An antibody Fv against a Methylococcaceae DUF2635 protein

The target is a DUF2635 domain-containing protein from Methylococcaceae, possibly just one domain of it. The site spans a helical stretch and the neighbouring loops and strands. Every structure and binding outcome here is computed, not measured.

Target sequence: MDKLFLKPAINPATNAPYLIRMPENSHQHLPADGTVVPNNRYWREHLKDGSVEVVEPAKAPAKPKAEPVKQEQ

Starting heavy and light variable domains: VH: QVQLVQSGAEVKKPGSSVKVSCKASGGSIYTRAIGWVRQAPGQGLEWVGSVFDVLDETNYARKFQGRVTITADKSSNIAYMELTSLRFEDTAVYYCAREVHVPSSRPDGGPRKWLDVWGQGTTVTVSS VL: QSALTQPPSASGSPGQSVTISCTGTYNDVELMDGISWYQQHAGKVPKLMIFEVNKRQSGVPDRFSGSKSGNTASLTVSGLQAEDEADYYCSSYDSSLDEFVFGGGTKLTVL

A model of the two together, with the target as the first chain:
């Protein structure tokens, strides 16, 4: 809730990631593979307009079996 | 890829409430907005509302304001739509659908949105 | 009255082209730039065909195309086939109202 893992969405006009400067480091754009950012108004507005997206965990059919279910033996 | 599977048909009396579920697989309902669209028998499509869980934001069509509550549960990957004070005209198929958002190409335009993945629909019948 | 108006019906013979219109009730360029089209066979769920006026969803045949002129978006179905018989809806998101809007739908009959 305090942080988000975001990456730029693909700009359909250029077929390349949107170039989004990071307020946390004004010399850097949000990396194409994404990074952790604060959950603040700046990043929430980019989520709302679709210029960034939350990096989802890799989708797998066995995701429930990959949960950290400890083997107590 | 992403699939949305909805709860089964409901028969309800006027004045009661219904809560329809929409479970996502192959993707998270937390990170993308989920919209709800209904279709009365022989009628067109009508948007009910949406939830964008990561932003803790909901939007409801004015027609349903005060009677609808749309929620999402990240842990179960299920979205819900609850409609209260049911009337006969609420008889419809209710669809959940995943929203795609894209920034406008115009400098001061709002985002563009459409519905790319649809659930199979849940028939709600309001009958005495 | 919906902000998007469609003719209630359209028809064509196999192999012909049919165009379905979607006209904004108000002159709203942003609304029309975001038009999407959905196909719904009888008793089935709607399926996204076209988004952002003229972009085809993955898996949709290239005989489905979209365009816009002024305040009217159009869906064109070329090489009409029997399975194209369905209801077609245009839609867009109105950011000033924070609402999706749907046209009333057009029943396409293949003769």
């Amino acid at each position: 809730m305090d942080k988000l893992f975001l990456k730029p969405a693909i700009n359909p006009a250029t077929n390349a990631p949107y170039l989004i400067r990071m307020p946390e480091n004004s010399h850097q754009h949000l990396p194409a593979d994404g990074t952790v950012v604060p959950n603040n108004r700046y990043w929430r507005e980019h989520l709302k307009d679709g210029s960034v997206e939350v990096v989802e965990p890799a989708k797998a059919p066995a995701k429930p079996k990959a949960e950290p279910v400890k083997q107590e033996q | 890829q992403v699939q949305l599977v909805q709860s089964g048909a409901e028969v309800k009396k006027p004045g009661s409430s219904v809560k329809v579920s929409c479970k996502a697989s192959g993707g998270s309902i937390y990170t993308r907005a989920i919209g709800w669209v209904r279709q009365a028998p022989g009628q067109g499509l009508e948007w009910v509302g949406s939830v964008f869980d990561v932003l803790d934001e909901t939007n409801y069509a004015r027609k349903f304001q005060g009677r609808v509550t749309i929620t999402a549960d990240k842990s179960s990957n299920i979205a819900y739509m609850e409609l209260t004070s049911l009337r006969f005209e609420d008889t419809a198929v209710y669809y959940c659908a995943r929203e795609v958002h894209v920034p406008s190409s115009r400098p001061d335009g709002g985002p563009r949105k459409w519905l790319d993945v649809w659930g199979q629909g849940t028939t709600v019948t309001v009958s005495s | 009255q919906s902000a998007l108006t469609q003719p209630p019906s359209a028809s064509g013979s196999p192999g012909q082209s049919v165009t379905i219109s979607c006209t904004g009730t108000y002159n709203d360029v942003e609304l029309m730039d975001g038009i999407s089209w959905y196909q719904q066979h009888a008793g089935k769920v709607p399926k996204l065909m076209i988004f952002e006026v003229n972009k085809r969803q993955s898996g949709v045949p290239d005989r489905f195309s979209g365009s816009k002129s002024g305040n009217t978006a159009s869906l064109t179905v070329s090489g009409l086939q029997a399975e194209d018989e369905a209801d077609y809806y245009c839609s867009s998101y109105d950011s000033s109202l924070d609402e999706f809007v749907f046209g009333g739908g057009t029943k396409l009959t293949v003769l």

Numbering runs sequentially along each chain, without an antibody scheme. Initially, heavy CDR-H2 lies against the target's helical Arg44, Leu47 and Lys48, CDR-H3 covers target Tyr18 and Lys48 to Ser51, and CDR-H1 reaches target Val54 and Glu56. Each candidate is built on the baseline, the best design so far.

The first candidate carries heavy p.Ser28Thr and p.Ser105Gly with light p.Leu31Phe and p.Phe100Tyr. Only heavy Ser28 meets the target, grazing Glu56. Predicted engagement persists essentially unchanged, and the baseline stays. Thr28 now packs against target Glu56, but this peripheral contact apparently adds little.

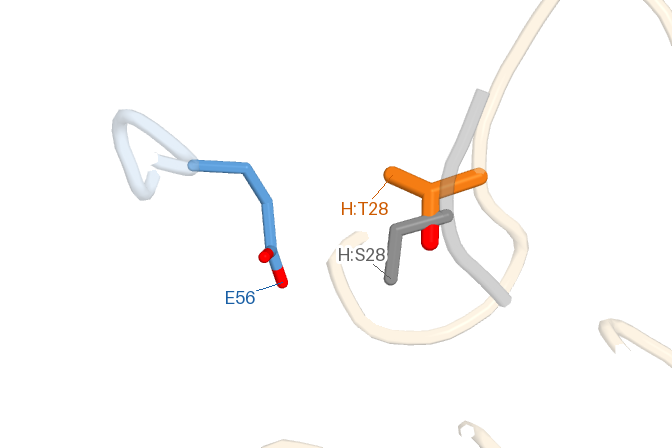
Heavy p.Ser28Thr beside target Glu56, with the old side chain gray, the new one orange and target residues blue. Each close-up shows one of several predicted models, with close polar atoms joined by dashes; only those that persist from model to model count as bonds in the text.

Next come heavy p.Ala33Ser, p.Asp56Arg and p.Lys113Arg with light p.Asp33Ser. Of these, only heavy Asp56 brushes the target, at Arg44. The computed verdict is no real change, so none is kept. Heavy Arg56 has no lasting contact, Arg113 skims target Lys48, and heavy Val102 settles against target Pro12. These charges seem too marginal to matter much.

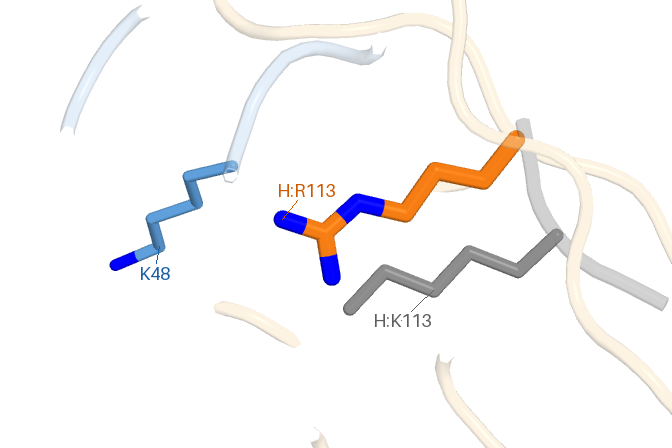
Heavy p.Lys113Arg near target Lys48.

Heavy p.Tyr30Val and p.Leu55Phe arrive with light p.Lys55Gln. Heavy Tyr30 grazes target Met1, and light Lys55 grazes target Pro12. Heavy Leu55 packs against target Arg44, Leu47 and Lys48, its backbone hydrogen bonding to Arg44. Introduce these and you get a steep decline in predicted binding, so they are dropped. No reliable pose emerges. A rigid phenyl ring may not fit where leucine nestles against the helix, though the other mutations could contribute.

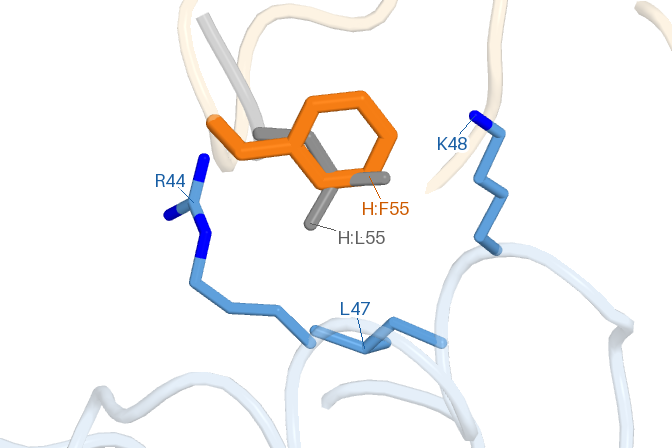
Heavy p.Leu55Phe laid onto the earlier pose, with target Arg44, Leu47 and Lys48.

Now take heavy p.Arg32Lys and p.Leu115Phe with light p.Asn54Ser, all at positions without steady target contact. The prediction: a better binder, and the new baseline. Heavy Lys32 forms a salt bridge with target Glu53, while heavy Thr31 loses its packing against target Glu56. The charge is unchanged, so lysine's reach and compact tip may suit that carboxylate better, although the bridge is not tested separately.

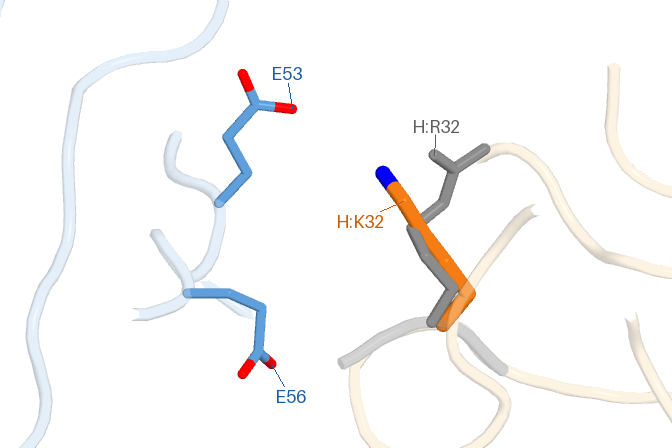
Heavy p.Arg32Lys with target Glu53 and Glu56.

The next candidate combines heavy p.Thr31Arg, p.Lys32Asn, p.His101Arg and p.Pro103Arg. Thr31 rests on target Val54, Lys32 pairs with target Glu53, His101 hydrogen bonds to the target Lys48 backbone, and Pro103 packs against target Tyr18, Asp49, Gly50 and Ser51. With these engineered in, the target is expected to find a far looser partner. The model cannot place it confidently, and the baseline holds. Asparagine cannot form the salt bridge, and long arginines probably crowd sites that held compact residues.

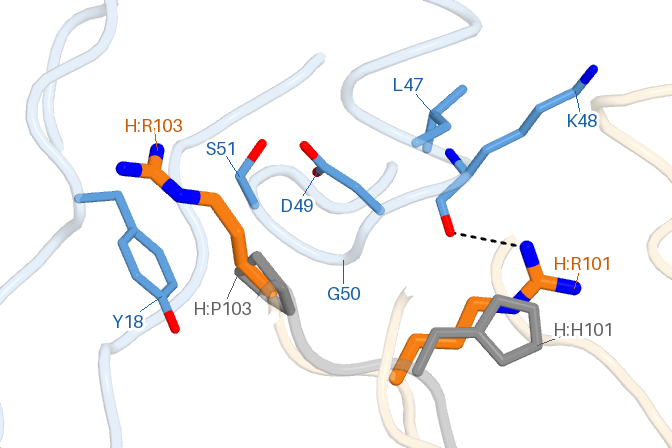
Heavy p.Pro103Arg and p.His101Arg with target Tyr18 and Leu47 to Ser51.

Heavy p.Ala33Pro and p.Ser105Thr, with light p.Gln57Pro and p.Ser95Asn, replace residues that have no steady hold on the target. Modelled engagement intensifies, and this becomes the baseline. The new residues also stay clear, so contacts do not explain the gain. The prolines might restrict their loops helpfully.

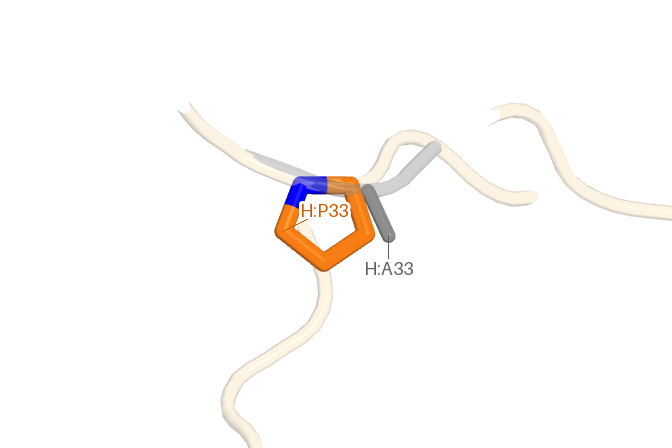
Heavy p.Ala33Pro, with no target residue close enough to draw.

Then come heavy p.Ser28His, p.Thr31Arg, p.His101Tyr and p.Val102Gln. Ser28 skims target Glu56, while Thr31 hydrogen bonds to it and packs on target Val54. His101 bonds to the target Lys48 backbone, and Val102 leans on target Pro12. The predicted verdict is severe impairment, and the set is discarded. There is no convincing pose to inspect, but every replacement is larger, suggesting limited room.

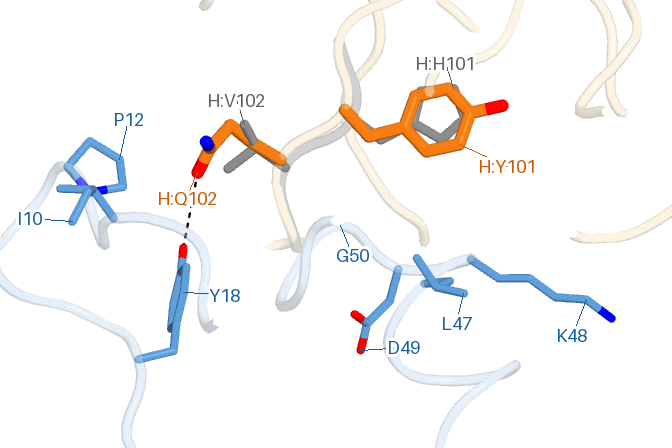
Heavy p.Val102Gln and p.His101Tyr near target Pro12, Tyr18, Lys48 and Asp49.

Another candidate has heavy p.Ser28Thr, p.Tyr30Asp, p.Val54Thr and p.Val102Asp. Ser28 and Tyr30 graze target Glu56 and Met1 respectively, heavy Val54 brushes target Leu4, Arg44 and Leu47, and Val102 packs against target Pro12. Introduce them and computed binding falls sharply, leaving the baseline in place. The pose is uncertain. Polar groups plausibly suit these greasy contacts poorly, and Asp102 may be repelled by target Asp49.

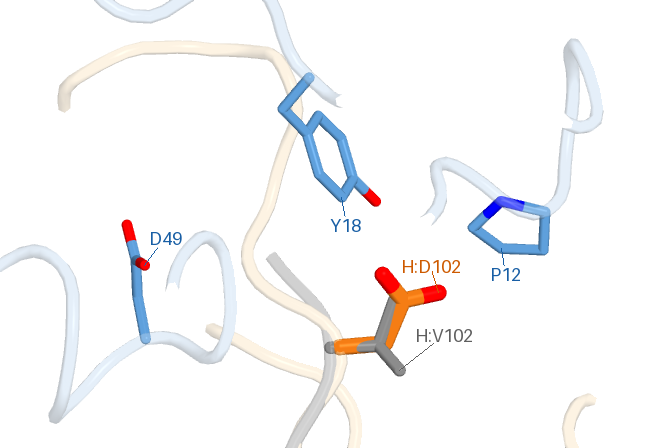
Heavy p.Val102Asp laid onto the earlier pose, with target Pro12, Tyr18 and Asp49.

Heavy p.Trp114Phe comes alone, at a CDR-H3 position with no stable target contact. The prediction: a better binder, carried forward as the baseline. Phe114 does not engage the target either, but light Lys55 now packs against target Pro12. The gain belongs to this mutation, perhaps because the smaller ring lets the neighbouring loops settle closer.

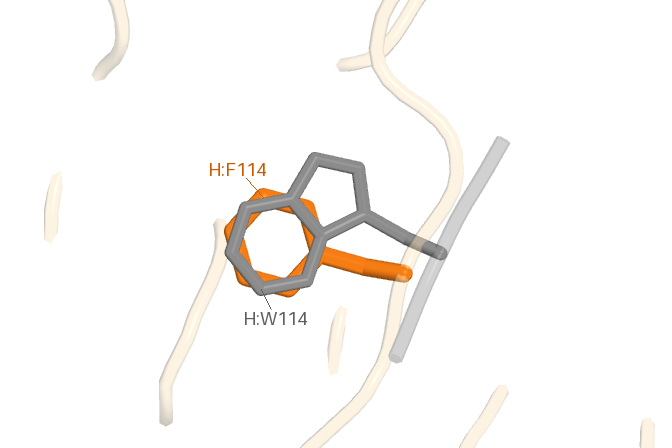
Heavy p.Trp114Phe, with no target residue near enough to show.

Consider heavy p.Ser28Thr, p.Phe52His, p.Val54Gly and p.Pro103Leu. Ser28 grazes target Glu56, and Phe52 packs against target Leu47. Heavy Val54 lightly meets target Leu4, Arg44, Leu47 and Val54, while Pro103 covers target Tyr18 and Asp49 to Ser51. The target is predicted to find this a much looser partner, so it is set aside. The antibody docks differently: Thr28 meets target Asp49, Gly54 skims target Tyr42, Leu103 finds target Leu19, and His52 holds nothing. Losing hydrophobic surface in CDR-H2 while reshaping CDR-H3 probably undoes the original fit.

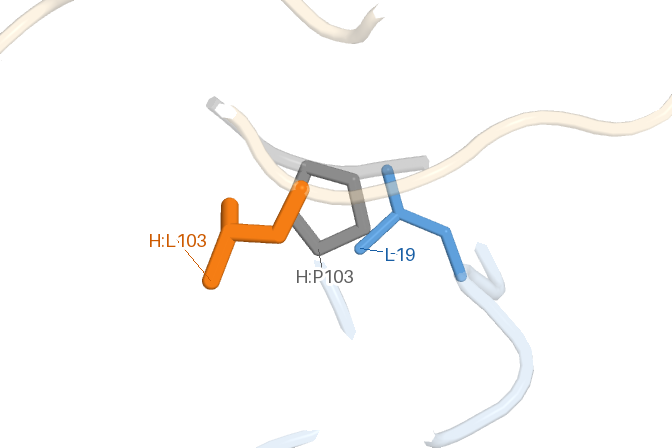
Heavy p.Pro103Leu by target Leu19, with the old binder laid onto the new pose.

Heavy p.Ser28His, p.Thr31Asn, p.Phe52Val and p.His101Trp follow. Ser28 and Thr31 sit by target Glu56, with Thr31 bonding to it and resting on target Val54. Phe52 lies on target Leu47, and His101 bonds to the target Lys48 backbone. Predicted engagement wanes drastically, and the baseline is retained. No dependable pose results. Valine may fall short of Leu47, and tryptophan may not reproduce histidine's bonding geometry.

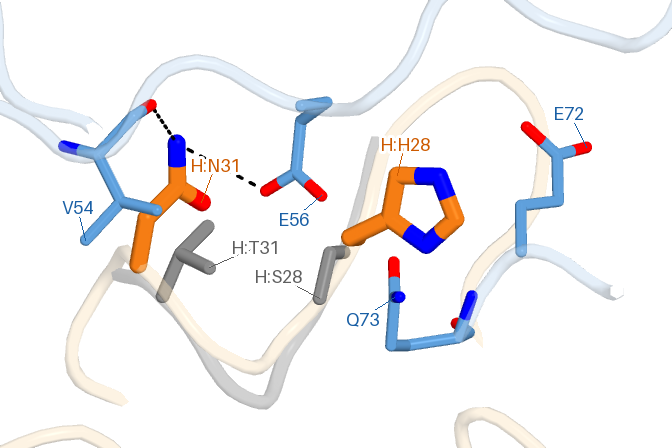
Heavy p.Thr31Asn and p.Ser28His with target Val54, Glu56, Glu72 and Gln73.

Next are heavy p.Ile29Val, p.Tyr30Ile and p.Asp108Gly with light p.Asp94Ala. None of these positions steadily touches the target in the current baseline. The computed verdict is improvement, and all are adopted. The replacements make no lasting contacts either, leaving the cause unclear. Shedding negative charge might help near the target's acidic residues.

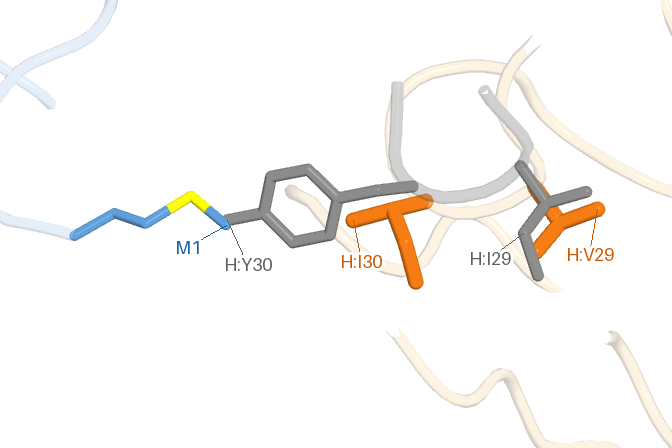
Heavy p.Tyr30Ile and p.Ile29Val near target Met1, with the old binder laid onto the new pose.

Heavy p.Val102Tyr and p.Pro103Asn come with light p.Pro57Glu. Val102 packs against target Pro12, Pro103 spans target Tyr18 and Asp49 to Ser51, and light Pro57 is out of contact. Introduce these and you get a large drop in expected binding, so the baseline stands. The pose moves. Tyr102 covers target Pro12 and Ala13, but light Lys55 leaves Pro12. Asn103 retains only target Tyr18, through packing and a backbone hydrogen bond, which seemingly cannot replace proline's broader fit.

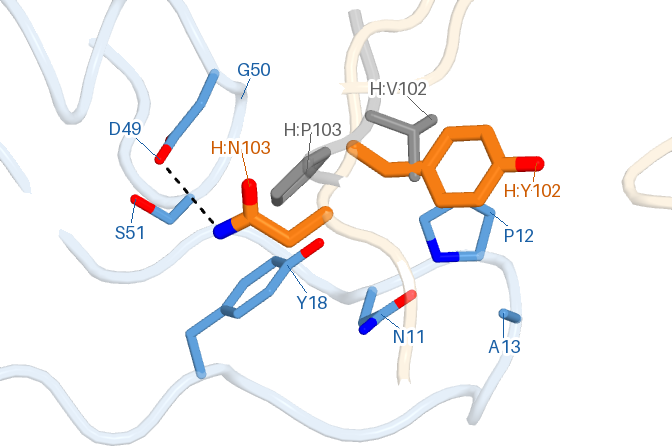
Heavy p.Pro103Asn and p.Val102Tyr with target Pro12, Ala13, Tyr18 and Asp49 to Ser51.

Now come heavy p.Thr31Ser, p.Pro103Gly and p.Pro111Asn with light p.Glu52Ser. Thr31 engages target Val54 and Glu56, Pro103 occupies its usual patch, Pro111 packs against target Asp49, and light Glu52 grazes target Pro12. The prediction: a far worse binder, not kept. In a shifted pose, Ser31 preserves threonine's contacts, while Asn111 and light Ser52 disengage. Gly103 makes backbone hydrogen bonds to target Tyr18 and Asp49, but removing both prolines likely costs packing and loop rigidity.

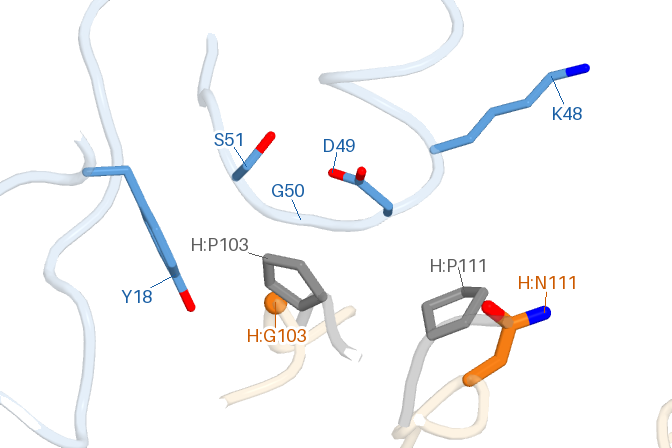
Heavy p.Pro103Gly and p.Pro111Asn with target Tyr18 and Lys48 to Ser51.

Heavy p.Pro103Gln, p.Asp116Asn and p.Val117Leu join light p.Lys55Asn. Pro103 sits on the same patch and light Lys55 on target Pro12, while the others have no steady contact. The target is expected to find this a looser partner, and the baseline remains. The pose slides, and light Asn55 releases Pro12. Gln103 packs against target Tyr18 and Asp49 and hydrogen bonds to Asp49, but loses Gly50 and Ser51. Heavy Phe114, Asn116 and Leu117 and light Lys47 and Leu48 meet the target's tail, Val69 to Glu72, which may be too flexible to compensate.

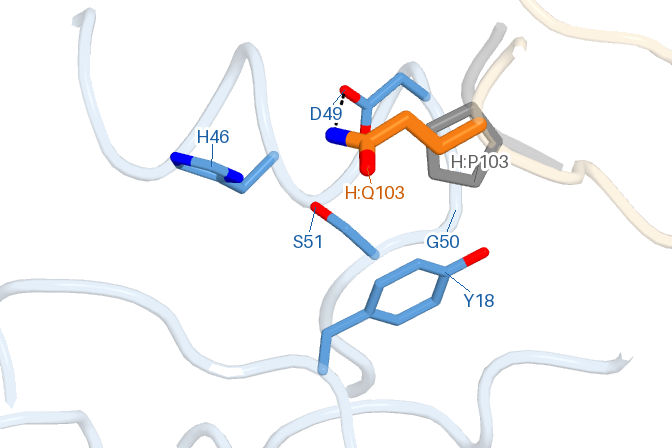
Heavy p.Pro103Gln with target Tyr18, His46 and Asp49 to Ser51.

Heavy p.Phe52Gln, p.His101Asn and p.Pro103Leu replace the residues that hold, respectively, target Leu47, the Lys48 backbone and the patch around Tyr18. Computed engagement wanes steeply, and the baseline is unchanged. The complex has no trustworthy pose, probably because neighbouring anchors are disturbed together.

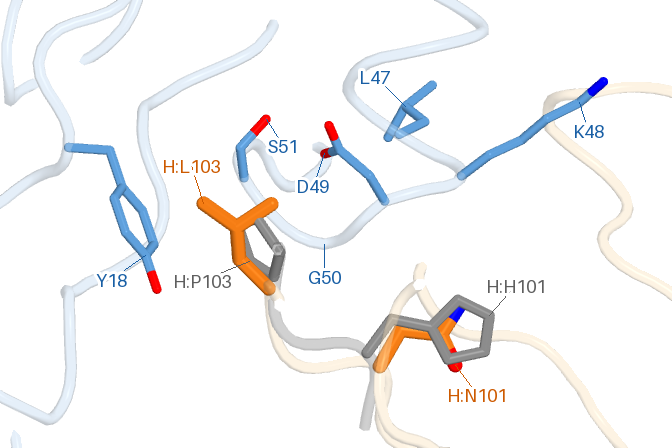
Heavy p.Pro103Leu and p.His101Asn with target Tyr18 and Leu47 to Ser51.

The best design overall is the twelfth candidate, predicted to bind far better than the start and with a confidently modelled interface. It carries heavy p.Ile29Val, p.Tyr30Ile, p.Arg32Lys, p.Ala33Pro, p.Ser105Thr, p.Asp108Gly, p.Trp114Phe and p.Leu115Phe, plus light p.Asn54Ser, p.Gln57Pro, p.Asp94Ala and p.Ser95Asn.

Final sequence: VH: QVQLVQSGAEVKKPGSSVKVSCKASGGSVITKPIGWVRQAPGQGLEWVGSVFDVLDETNYARKFQGRVTITADKSSNIAYMELTSLRFEDTAVYYCAREVHVPSTRPGGGPRKFFDVWGQGTTVTVSS VL: QSALTQPPSASGSPGQSVTISCTGTYNDVELMDGISWYQQHAGKVPKLMIFEVSKRPSGVPDRFSGSKSGNTASLTVSGLQAEDEADYYCSSYANSLDEFVFGGGTKLTVL

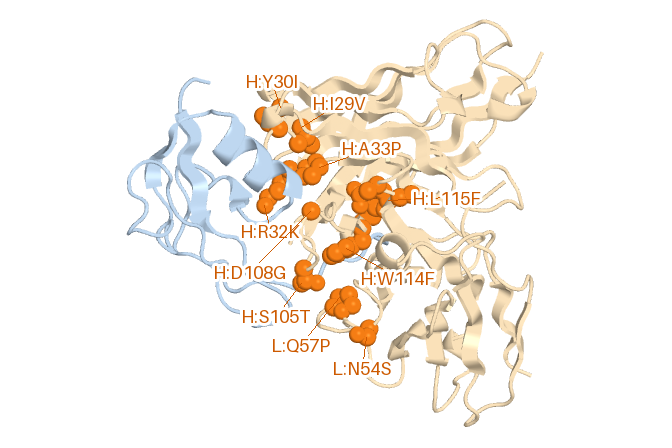
The final complex, with the target pale blue, the binder pale orange and side chains that differ from the start as orange spheres.

For this target, the predictions favor hydrophobic heavy Phe52 and Leu55 against the helix at target Leu47, with acidic heavy Glu57 and the hydrogen bond donor heavy His101 holding target Lys48. They favor compact CDR-H3 residues: Val102 on target Pro12, alongside light Lys55; Pro103 across target Tyr18 and Asp49 to Ser51; and Pro111 on target Asp49. In CDR-H1, they favor a small hydroxyl side chain at heavy 31 for target Val54 and Glu56, and lysine at heavy 32 for target Glu53.

The predictions argue against adding bulk to these anchors, making the hydrophobic ones polar, or trading proline packing for hydrogen bonds. Every candidate replacing heavy Phe52, His101, Val102 or Pro103 fares worse, though always with other mutations present. The predicted gains come from keeping that core and adjusting the residues around it.